The target is flagellar protein FlbD from a Planctomycetota bacterium: MIVLHRLNGDEFTVSAHAIESLEASPDTRITLINGKQLYVQEDVDMVRTAVLDWYRLVHRPDIYDRPVGGGV

The starting nanobody, numbered sequentially along its chain: QVQLQESGGGLVQAGGSLTLSCAVSGLIFRINRMGWFRQAPGKEREFVAAISVRSGGTYYTDSVKGRFTISRDNAKNTVFLQMNSLKPEDTAVYYCAAFVLRRGPVYPGYKLENYWGQGTQVTVSS

In silico complex, binder last:
Amino acid sequence: MIVLHRLNGDEFTVSAHAIESLEASPDTRITLINGKQLYVQEDVDMVRTAVLDWYRLVHRPDIYDRPVGGGV
Amino acid sequence: QVQLQESGGGLVQAGGSLTLSCAVSGLIFRINRMGWFRQAPGKEREFVAAISVRSGGTYYTDSVKGRFTISRDNAKNTVFLQMNSLKPEDTAVYYCAAFVLRRGPVYPGYKLENYWGQGTQVTVSS
Repeated sequence: MIVLHRLNGDEFTVSAHAIESLEASPDTRITLINGKQLYVQEDVDMVRTAVLDWYRLVHRPDIYDRPVGGGV
Repeated sequence: QVQLQESGGGLVQAGGSLTLSCAVSGLIFRINRMGWFRQAPGKEREFVAAISVRSGGTYYTDSVKGRFTISRDNAKNTVFLQMNSLKPEDTAVYYCAAFVLRRGPVYPGYKLENYWGQGTQVTVSS
């Protein structure tokens, strides 16, 4: 799940797997695999980065499974 | 922390023009969008215009398209709203806004932080 913002500033979450395409027109338009279209404040590059970050997280298990270093 | 200061408001005749300025100060290292909102007496604050800092893309509410132009001077960290062909219904307090998208600490994606100025009065007489 990735966190994005509607044009009015409302926060929402969307599945990275549900994103079919991204366009700038001039707002960023997300087309979902079910055909729905969303407009978001994030630029196309920011949405790509969030999707990449999601796949990196899924490929590498959450670092919170490791103990936090002592002393700090 | 981001601080915003509007200027340039005042009284103007219908059909006239006015330029609003918004100076940005403080820690400004990740402002994503800047914009203008307005609030008329007895109404809720409404979106007027925005500019994307990175792409330079501009966005306007329908009632001001073709009359208002938002622009940015990145050298001075200043955003402008050029208002032409002013109408009495444009009378409002105009607020500058800055929007910061930060990476979220828990999930991939972003968190939106909003910063507002104190407002400047624009009055359009008939």

All structures and binding effects here are computed predictions, not measurements.

The first mutant was Val53→Pro/Lys111→Tyr/Asn114→Lys. In the nanobody, Val53 (CDR2) and Asn114 (CDR3) had no stable contact with the target, while Lys111 (CDR3) grazed target His5. It was favored over the start by the calculation and became the best design so far. Lys114 reached target Gly9 and the pose shifted, bringing binder Phe47 against target Asn8 but costing two backbone hydrogen bonds to target Val3. No single substitution could be credited.

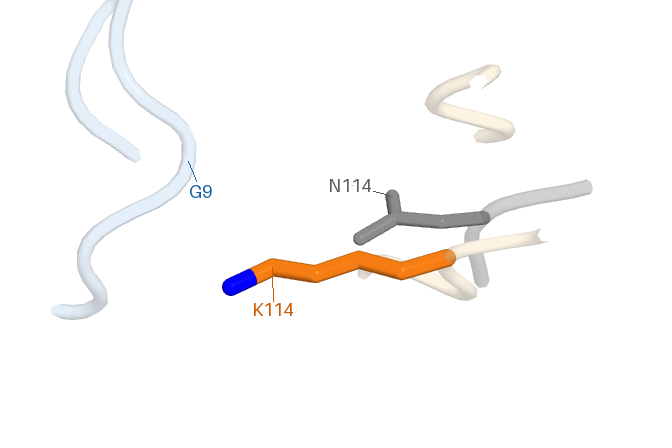
Asn114→Lys beside target Gly9, with the old side chain gray, the new one orange and target residues blue. These views use one predicted model apiece and draw its polar contacts as dashes; the text goes by what most predictions agree on, which may be fewer bonds.

Next came Met34→Asn/Gly57→Ser/Pro105→Ile. Only Gly57, in CDR2, had reached the target, brushing Asp27. This set was computed to be favorable and was carried forward. Ser57 hydrogen-bonded to target Asp27, while binder Ser52 and Tyr59 stopped doing so. A hydroxyl suits a carboxylate and may have helped, though the other two substitutions could have acted through the nanobody's own structure.

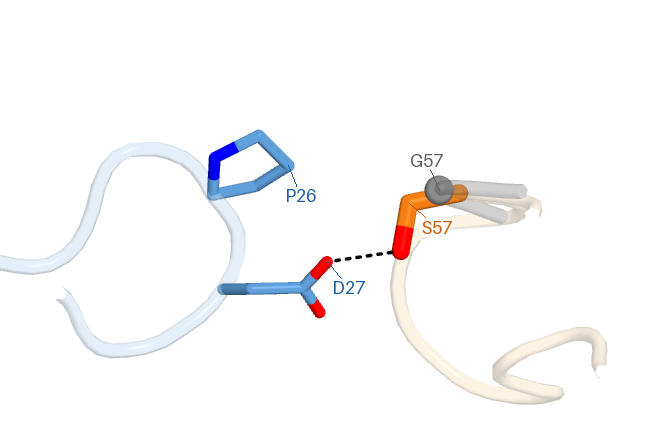
Gly57→Ser with target Pro26 and Asp27.

Arg33→Gly/Tyr59→Trp/Tyr110→Phe altered all three CDRs. Arg33 had formed a salt bridge with target Asp27 and a hydrogen bond with Gln41, Tyr59 had rested on Leu7 and Asn8, and Tyr110 on Met46 and Thr49. The calculation strongly disfavored the mutant. No reliable binding pose emerged, so any explanation is tentative, but glycine cannot supply the charge that had paired with target Asp27.

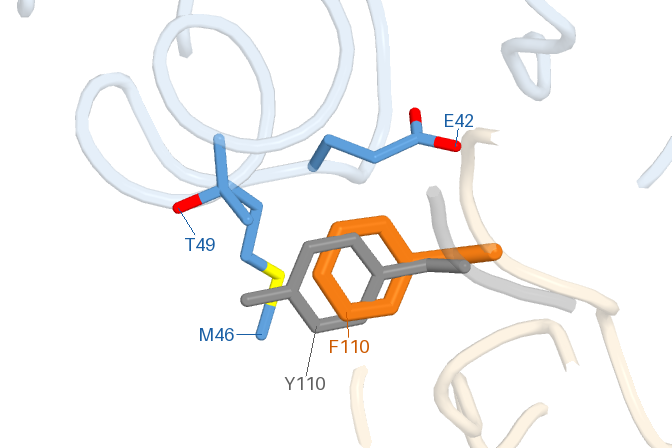
Tyr110→Phe with target Glu42, Met46 and Thr49.

Arg33→His/Leu101→His/Ile105→His replaced the same arginine, a CDR3 leucine lying against target Gln41, Glu42 and Met46, and an isoleucine without lasting contacts. It was computed to be unfavorable relative to the best design so far. His101 kept those neighbors and added a hydrogen bond to target Gln41, but His33 lost the salt bridge. Histidine, short and mostly neutral, was probably a poor stand-in for arginine.

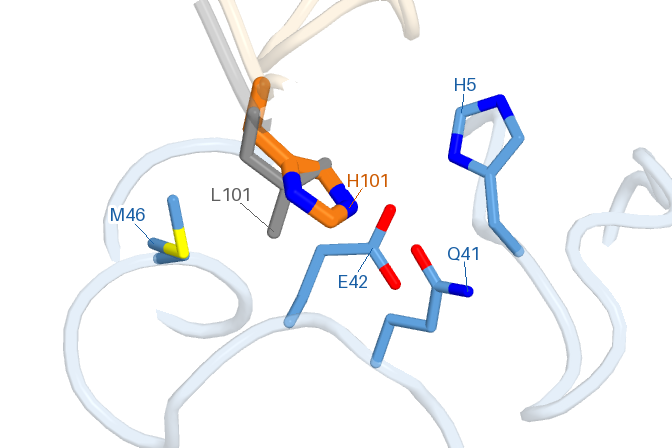
Leu101→His with target His5, Gln41, Glu42 and Met46.

In Arg33→Phe/Gly109→His/Tyr110→Val, the residues replaced were the salt-bridging arginine, a glycine whose backbone bonded to target Asp53, and the tyrosine covering target Met46 and Thr49. The result was computed to be highly unfavorable. The model could not place this nanobody with confidence. Lost charge, a more restricted backbone and a smaller packing surface were all possible causes.

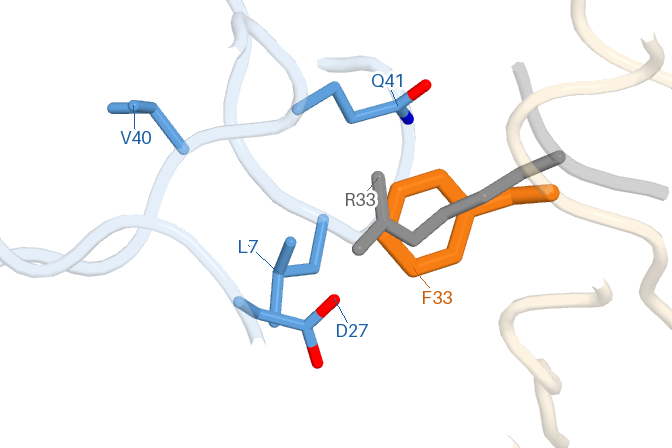
Arg33→Phe with target Leu7, Asp27, Val40 and Gln41.

Asn32→Leu/Leu101→Gln/Arg103→Lys followed. Asn32 (CDR1) had hydrogen-bonded to target Gln41, Leu101 had sat against Gln41, Glu42 and Met46, and Arg103 (CDR3) had formed a salt bridge with Asp53. This mutant was heavily disfavored by the calculation, and its pose was uncertain. Swapping a polar side chain for a greasy one at 32, and the reverse at 101, plausibly mismatched both sites.

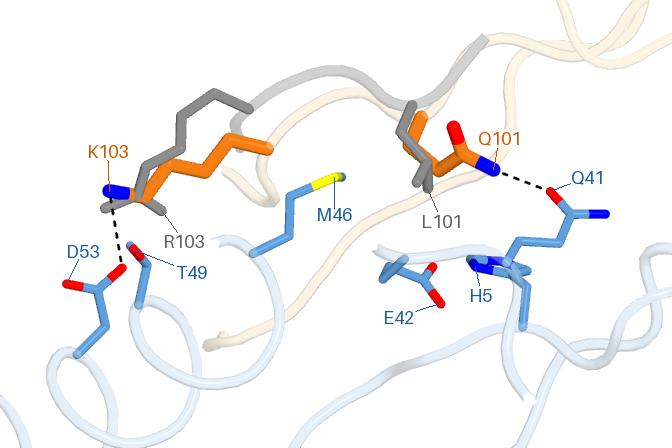
Leu101→Gln and Arg103→Lys with target His5, Gln41, Glu42, Met46, Thr49 and Asp53.

Ser55→Thr/Gly104→Ser changed a CDR2 serine resting on target Pro26 and a CDR3 glycine with no regular partner. The calculation favored the pair, making it the best design so far. Thr55 only skimmed target Pro26, and Ser104 found no partner. Elsewhere, binder Arg103 met target Thr49 and approached the like-charged Arg56, and binder Pro108 reached target Ile2, while a few other contacts lapsed. Any benefit was probably indirect, through loop shape.

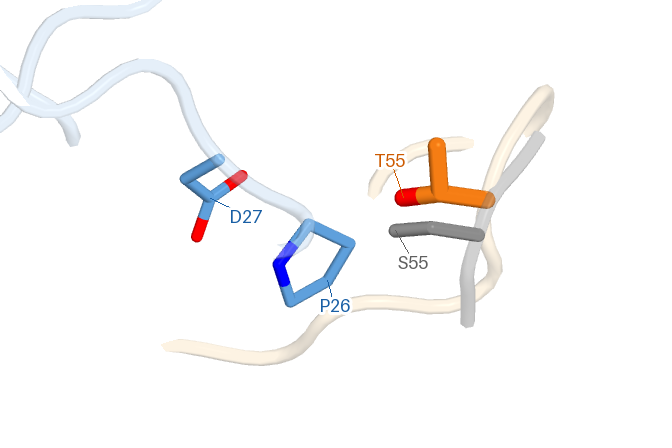
Ser55→Thr with target Pro26 and Asp27.

Phe99→Tyr/Tyr107→Phe moved a hydroxyl between two CDR3 rings, which had touched target Gly9 and Val3 respectively. The exchange was computed to be unfavorable. Tyr99 gained a hydrogen bond to the backbone of target Asn8, and Phe107 stayed on target Val3, so the contacts did not explain the decline.

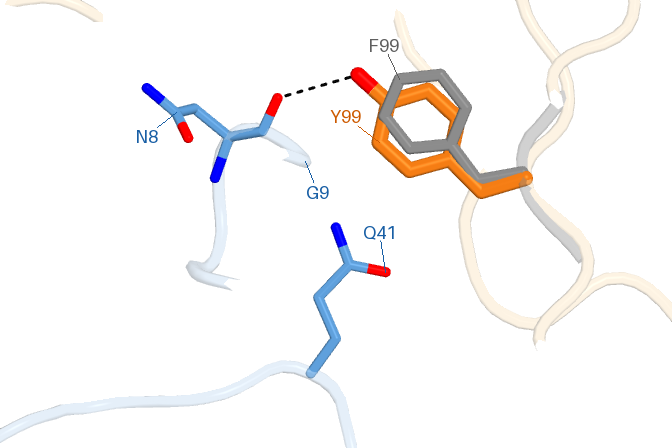
Phe99→Tyr with target Asn8, Gly9 and Gln41.

Arg54→Lys/Arg103→Pro/Tyr107→Thr replaced the arginines paired with target Asp43 and Asp53, respectively, and the ring on target Val3. It was disfavored by a wide margin in the calculation. Lys54 kept its salt bridge, but Pro103 and Thr107 both lost contact, and binder Tyr110 lost its hydrogen bond to the backbone of target Met46. The damage likely lay in CDR3, where proline removed a charge and may have distorted the loop.

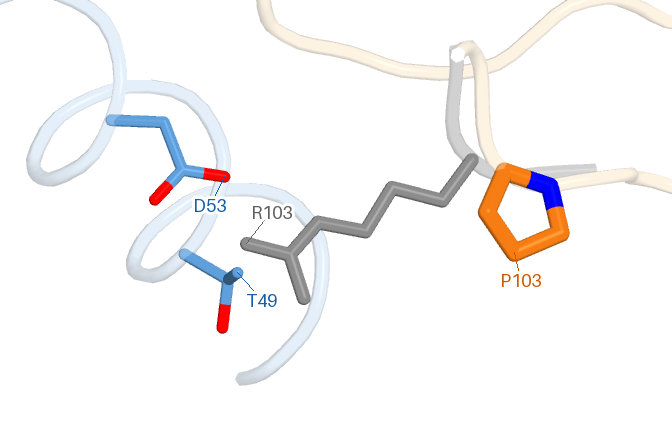
Arg103→Pro with target Thr49 and Asp53.

Arg33→Lys/Tyr59→Trp preserved the charge facing target Asp27 and enlarged the ring lying on target Leu7 and Asn8. The calculation strongly disfavored it. Lys33 touched target Gln41 but made no salt bridge, Trp59 left the interface, and binder Phe47 came off target Asn8. Even conservative substitutions apparently upset the fit here.

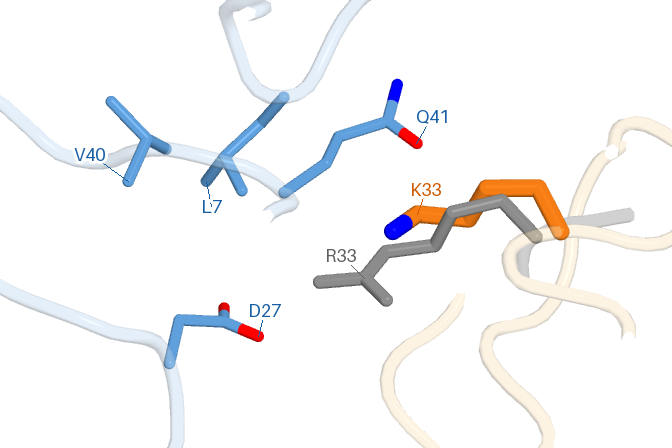
Arg33→Lys with target Leu7, Asp27, Val40 and Gln41.

Asn32→Asp/Arg33→Trp changed two CDR1 neighbors that both touched target Gln41, the arginine also pairing with Asp27. This was computed to be very unfavorable. No dependable pose was found. Removing a positive charge and adding a negative one near target Asp27 may have been responsible, as may tryptophan's bulk.

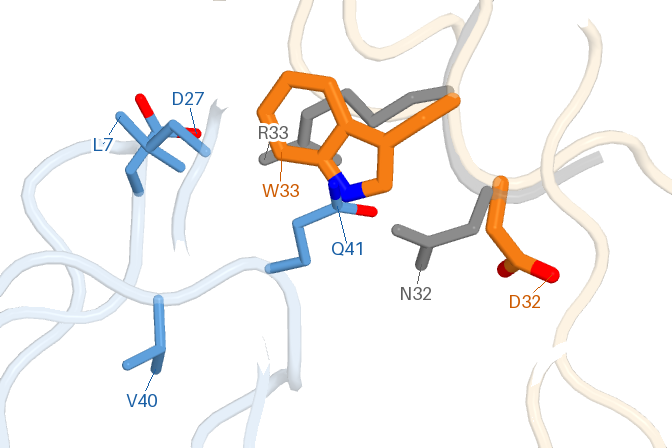
Arg33→Trp and Asn32→Asp, overlaid on the earlier design's pose, with target Leu7, Asp27, Val40 and Gln41.

Before Leu101→Asn/Tyr107→Met, the leucine had nestled among target His5, Gln41, Glu42 and Met46, and the tyrosine had covered Val3. The mutant was sharply disfavored by the calculation. Met107 still reached target Val3. Asn101 hydrogen-bonded to target Glu42 but gave up His5 and Gln41, suggesting that a polar bond could not replace leucine's nonpolar fit.

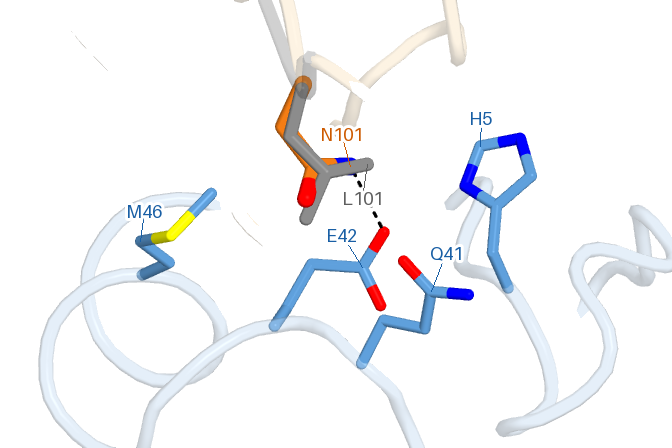
Leu101→Asn with target His5, Gln41, Glu42 and Met46.

Pro108→Gly/Tyr111→Lys/Leu112→Gln lay entirely in CDR3. Pro108 had fitted against target Ile2, Asp53, Trp54 and Leu57, with a backbone hydrogen bond to Val3. Tyr111 had grazed target His5, and Leu112 had rested on His5 and Gly9. The combination was computed to be unfavorable. Gln112 added hydrogen bonds to target Gly9 and Gln41, but Gly108 kept only a faint contact with Asp53, and binder Tyr110 also lost its backbone bond to target Val3. Losing proline's rigid, nonpolar ring probably outweighed the gains.

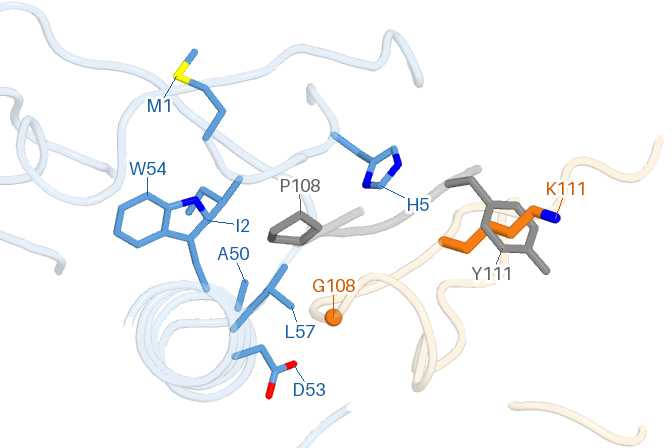
Pro108→Gly and Tyr111→Lys with target Met1, Ile2, His5, Ala50, Asp53, Trp54 and Leu57.

Phe99→Leu/Tyr111→Phe/Leu112→Phe reshaped the side chains around target His5 and Gly9. Phe99 had touched Gly9, Tyr111 had brushed His5, and Leu112 had met both. The calculation disfavored this mutant greatly. Leu99 lost contact and Phe112 traded target Gly9 for Gln41, so shape seemed to matter beyond hydrophobicity alone.

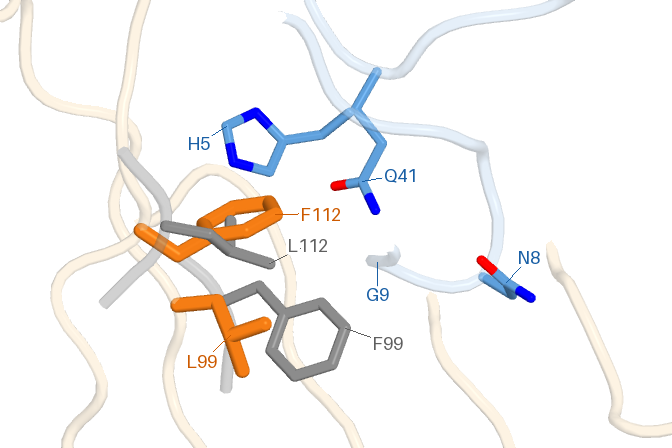
Leu112→Phe and Phe99→Leu with target His5, Asn8, Gly9 and Gln41.

With Thr55→Ala/Tyr107→Lys, the starting contacts were a light one on target Pro26 and the ring on target Val3. The outcome was computed to be unfavorable. Ala55 settled against target Pro26, but Lys107 found no stable partner, and binder Leu101 slipped off target Met46. A flexible, charged side chain was likely a poor cover for valine.

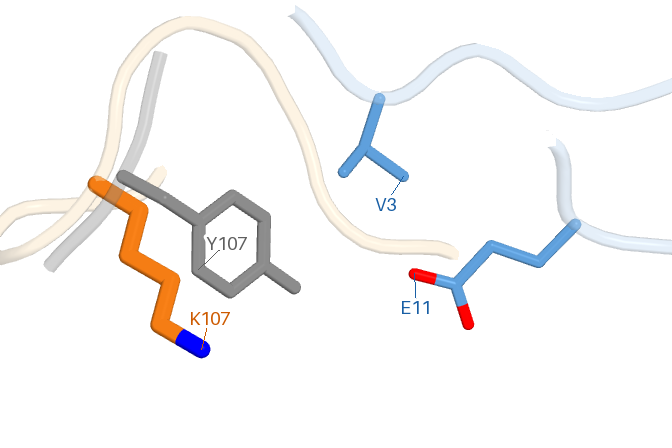
Tyr107→Lys with target Val3 and Glu11.

Ala50→Lys/Leu101→His/Tyr107→Val replaced a CDR2 alanine just reaching target Leu7, the leucine between target His5 and Met46, and the tyrosine on target Val3. It was strongly disfavored by the calculation. Lys50 bonded to the backbone of target Leu7 and His101 to Gln41, but the pose moved, weakening the Val3 contact and pulling binder Phe47 and Leu112 off target Asn8 and Gly9. Lysine may have been too long for an alanine's space.

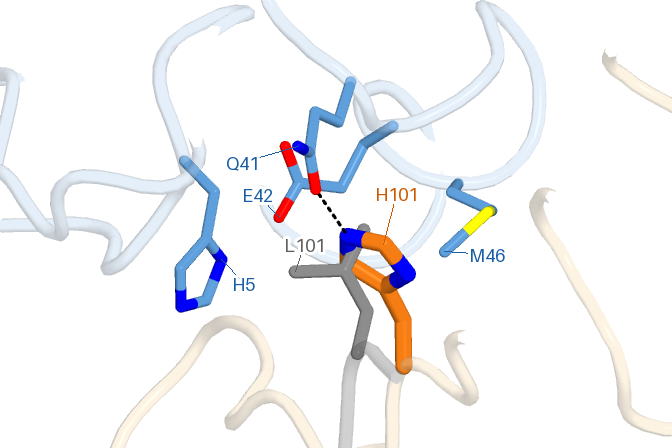
Leu101→His with target His5, Gln41, Glu42 and Met46.

Phe29→Tyr/Arg54→Lys changed a CDR1 ring with no persistent target contact and the CDR2 arginine paired with target Asp43. The pair was computed to be favorable and became the best design so far. Tyr29 made no stable contact and Lys54 only brushed target Asp43. That salt bridge thus appeared dispensable, though the contacts left the gain unexplained.

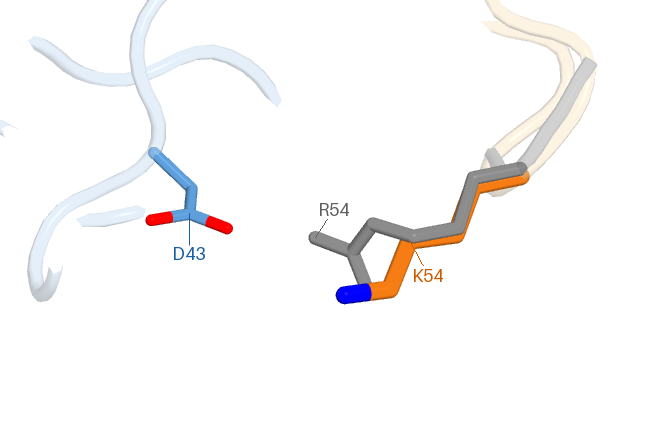
Arg54→Lys with target Asp43.

Arg33→Lys/Tyr59→Gly/Leu112→Pro altered the partners of target Asp27 and Gln41 (Arg33), Leu7 (Tyr59), and His5 and Gly9 (Leu112). The calculation disfavored it by a large margin. Lys33 did form the salt bridge this time, but Gly59 lost contact and Pro112 kept only target His5. Lost packing was a plausible cause.

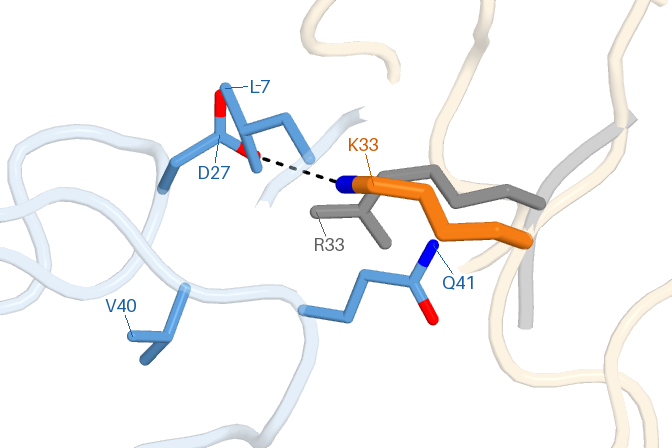
Arg33→Lys with target Leu7, Asp27, Val40 and Gln41.

The best design overall combined Phe29→Tyr/Met34→Asn/Val53→Pro/Arg54→Lys/Ser55→Thr/Gly57→Ser/Gly104→Ser/Pro105→Ile/Lys111→Tyr/Asn114→Lys. It had a confidently modelled interface and was strongly favored over the start by the calculation: QVQLQESGGGLVQAGGSLTLSCAVSGLIYRINRNGWFRQAPGKEREFVAAISPKTGSTYYTDSVKGRFTISRDNAKNTVFLQMNSLKPEDTAVYYCAAFVLRRSIVYPGYYLEKYWGQGTQVTVSS

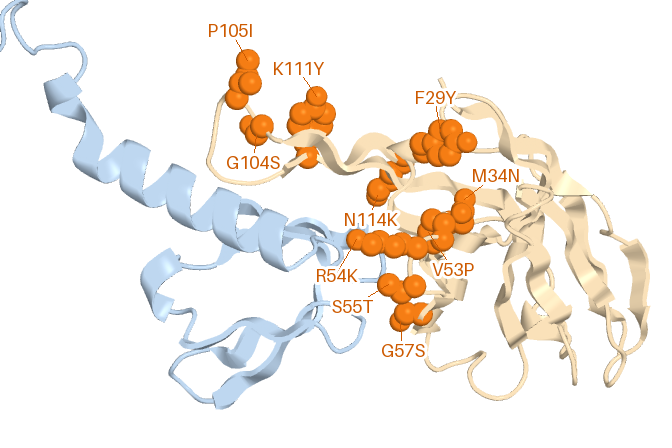
The final complex, with the target pale blue, the binder pale orange and side chains that differ from the start as orange spheres.

Against FlbD, the predictions favor a CDR3 with closely fitting nonpolar and aromatic side chains. That means binder Leu101 among target His5, Gln41, Glu42 and Met46, Pro108 against Ile2, Trp54 and Leu57, Tyr110 on Glu42 and Met46, Tyr107 on Val3, and Phe99 and Leu112 at Gly9. The backbones of binder Pro108 and Tyr110 also hydrogen-bond to target Val3. Around this core, they favor binder Arg33 and the small hydroxyl of Ser57 facing target Asp27, binder Arg103 facing target Asp53, and the rings of binder Phe47 and Tyr59 on target Asn8 and Leu7.

They disfavor replacing those two arginines, putting polar residues at binder position 101, resizing the ring at 59, and trading packing for extra hydrogen bonds. The favored substitutions lay mostly at the edge of the interface or outside it. Since every mutant combined substitutions, each preference for a single position remains an inference.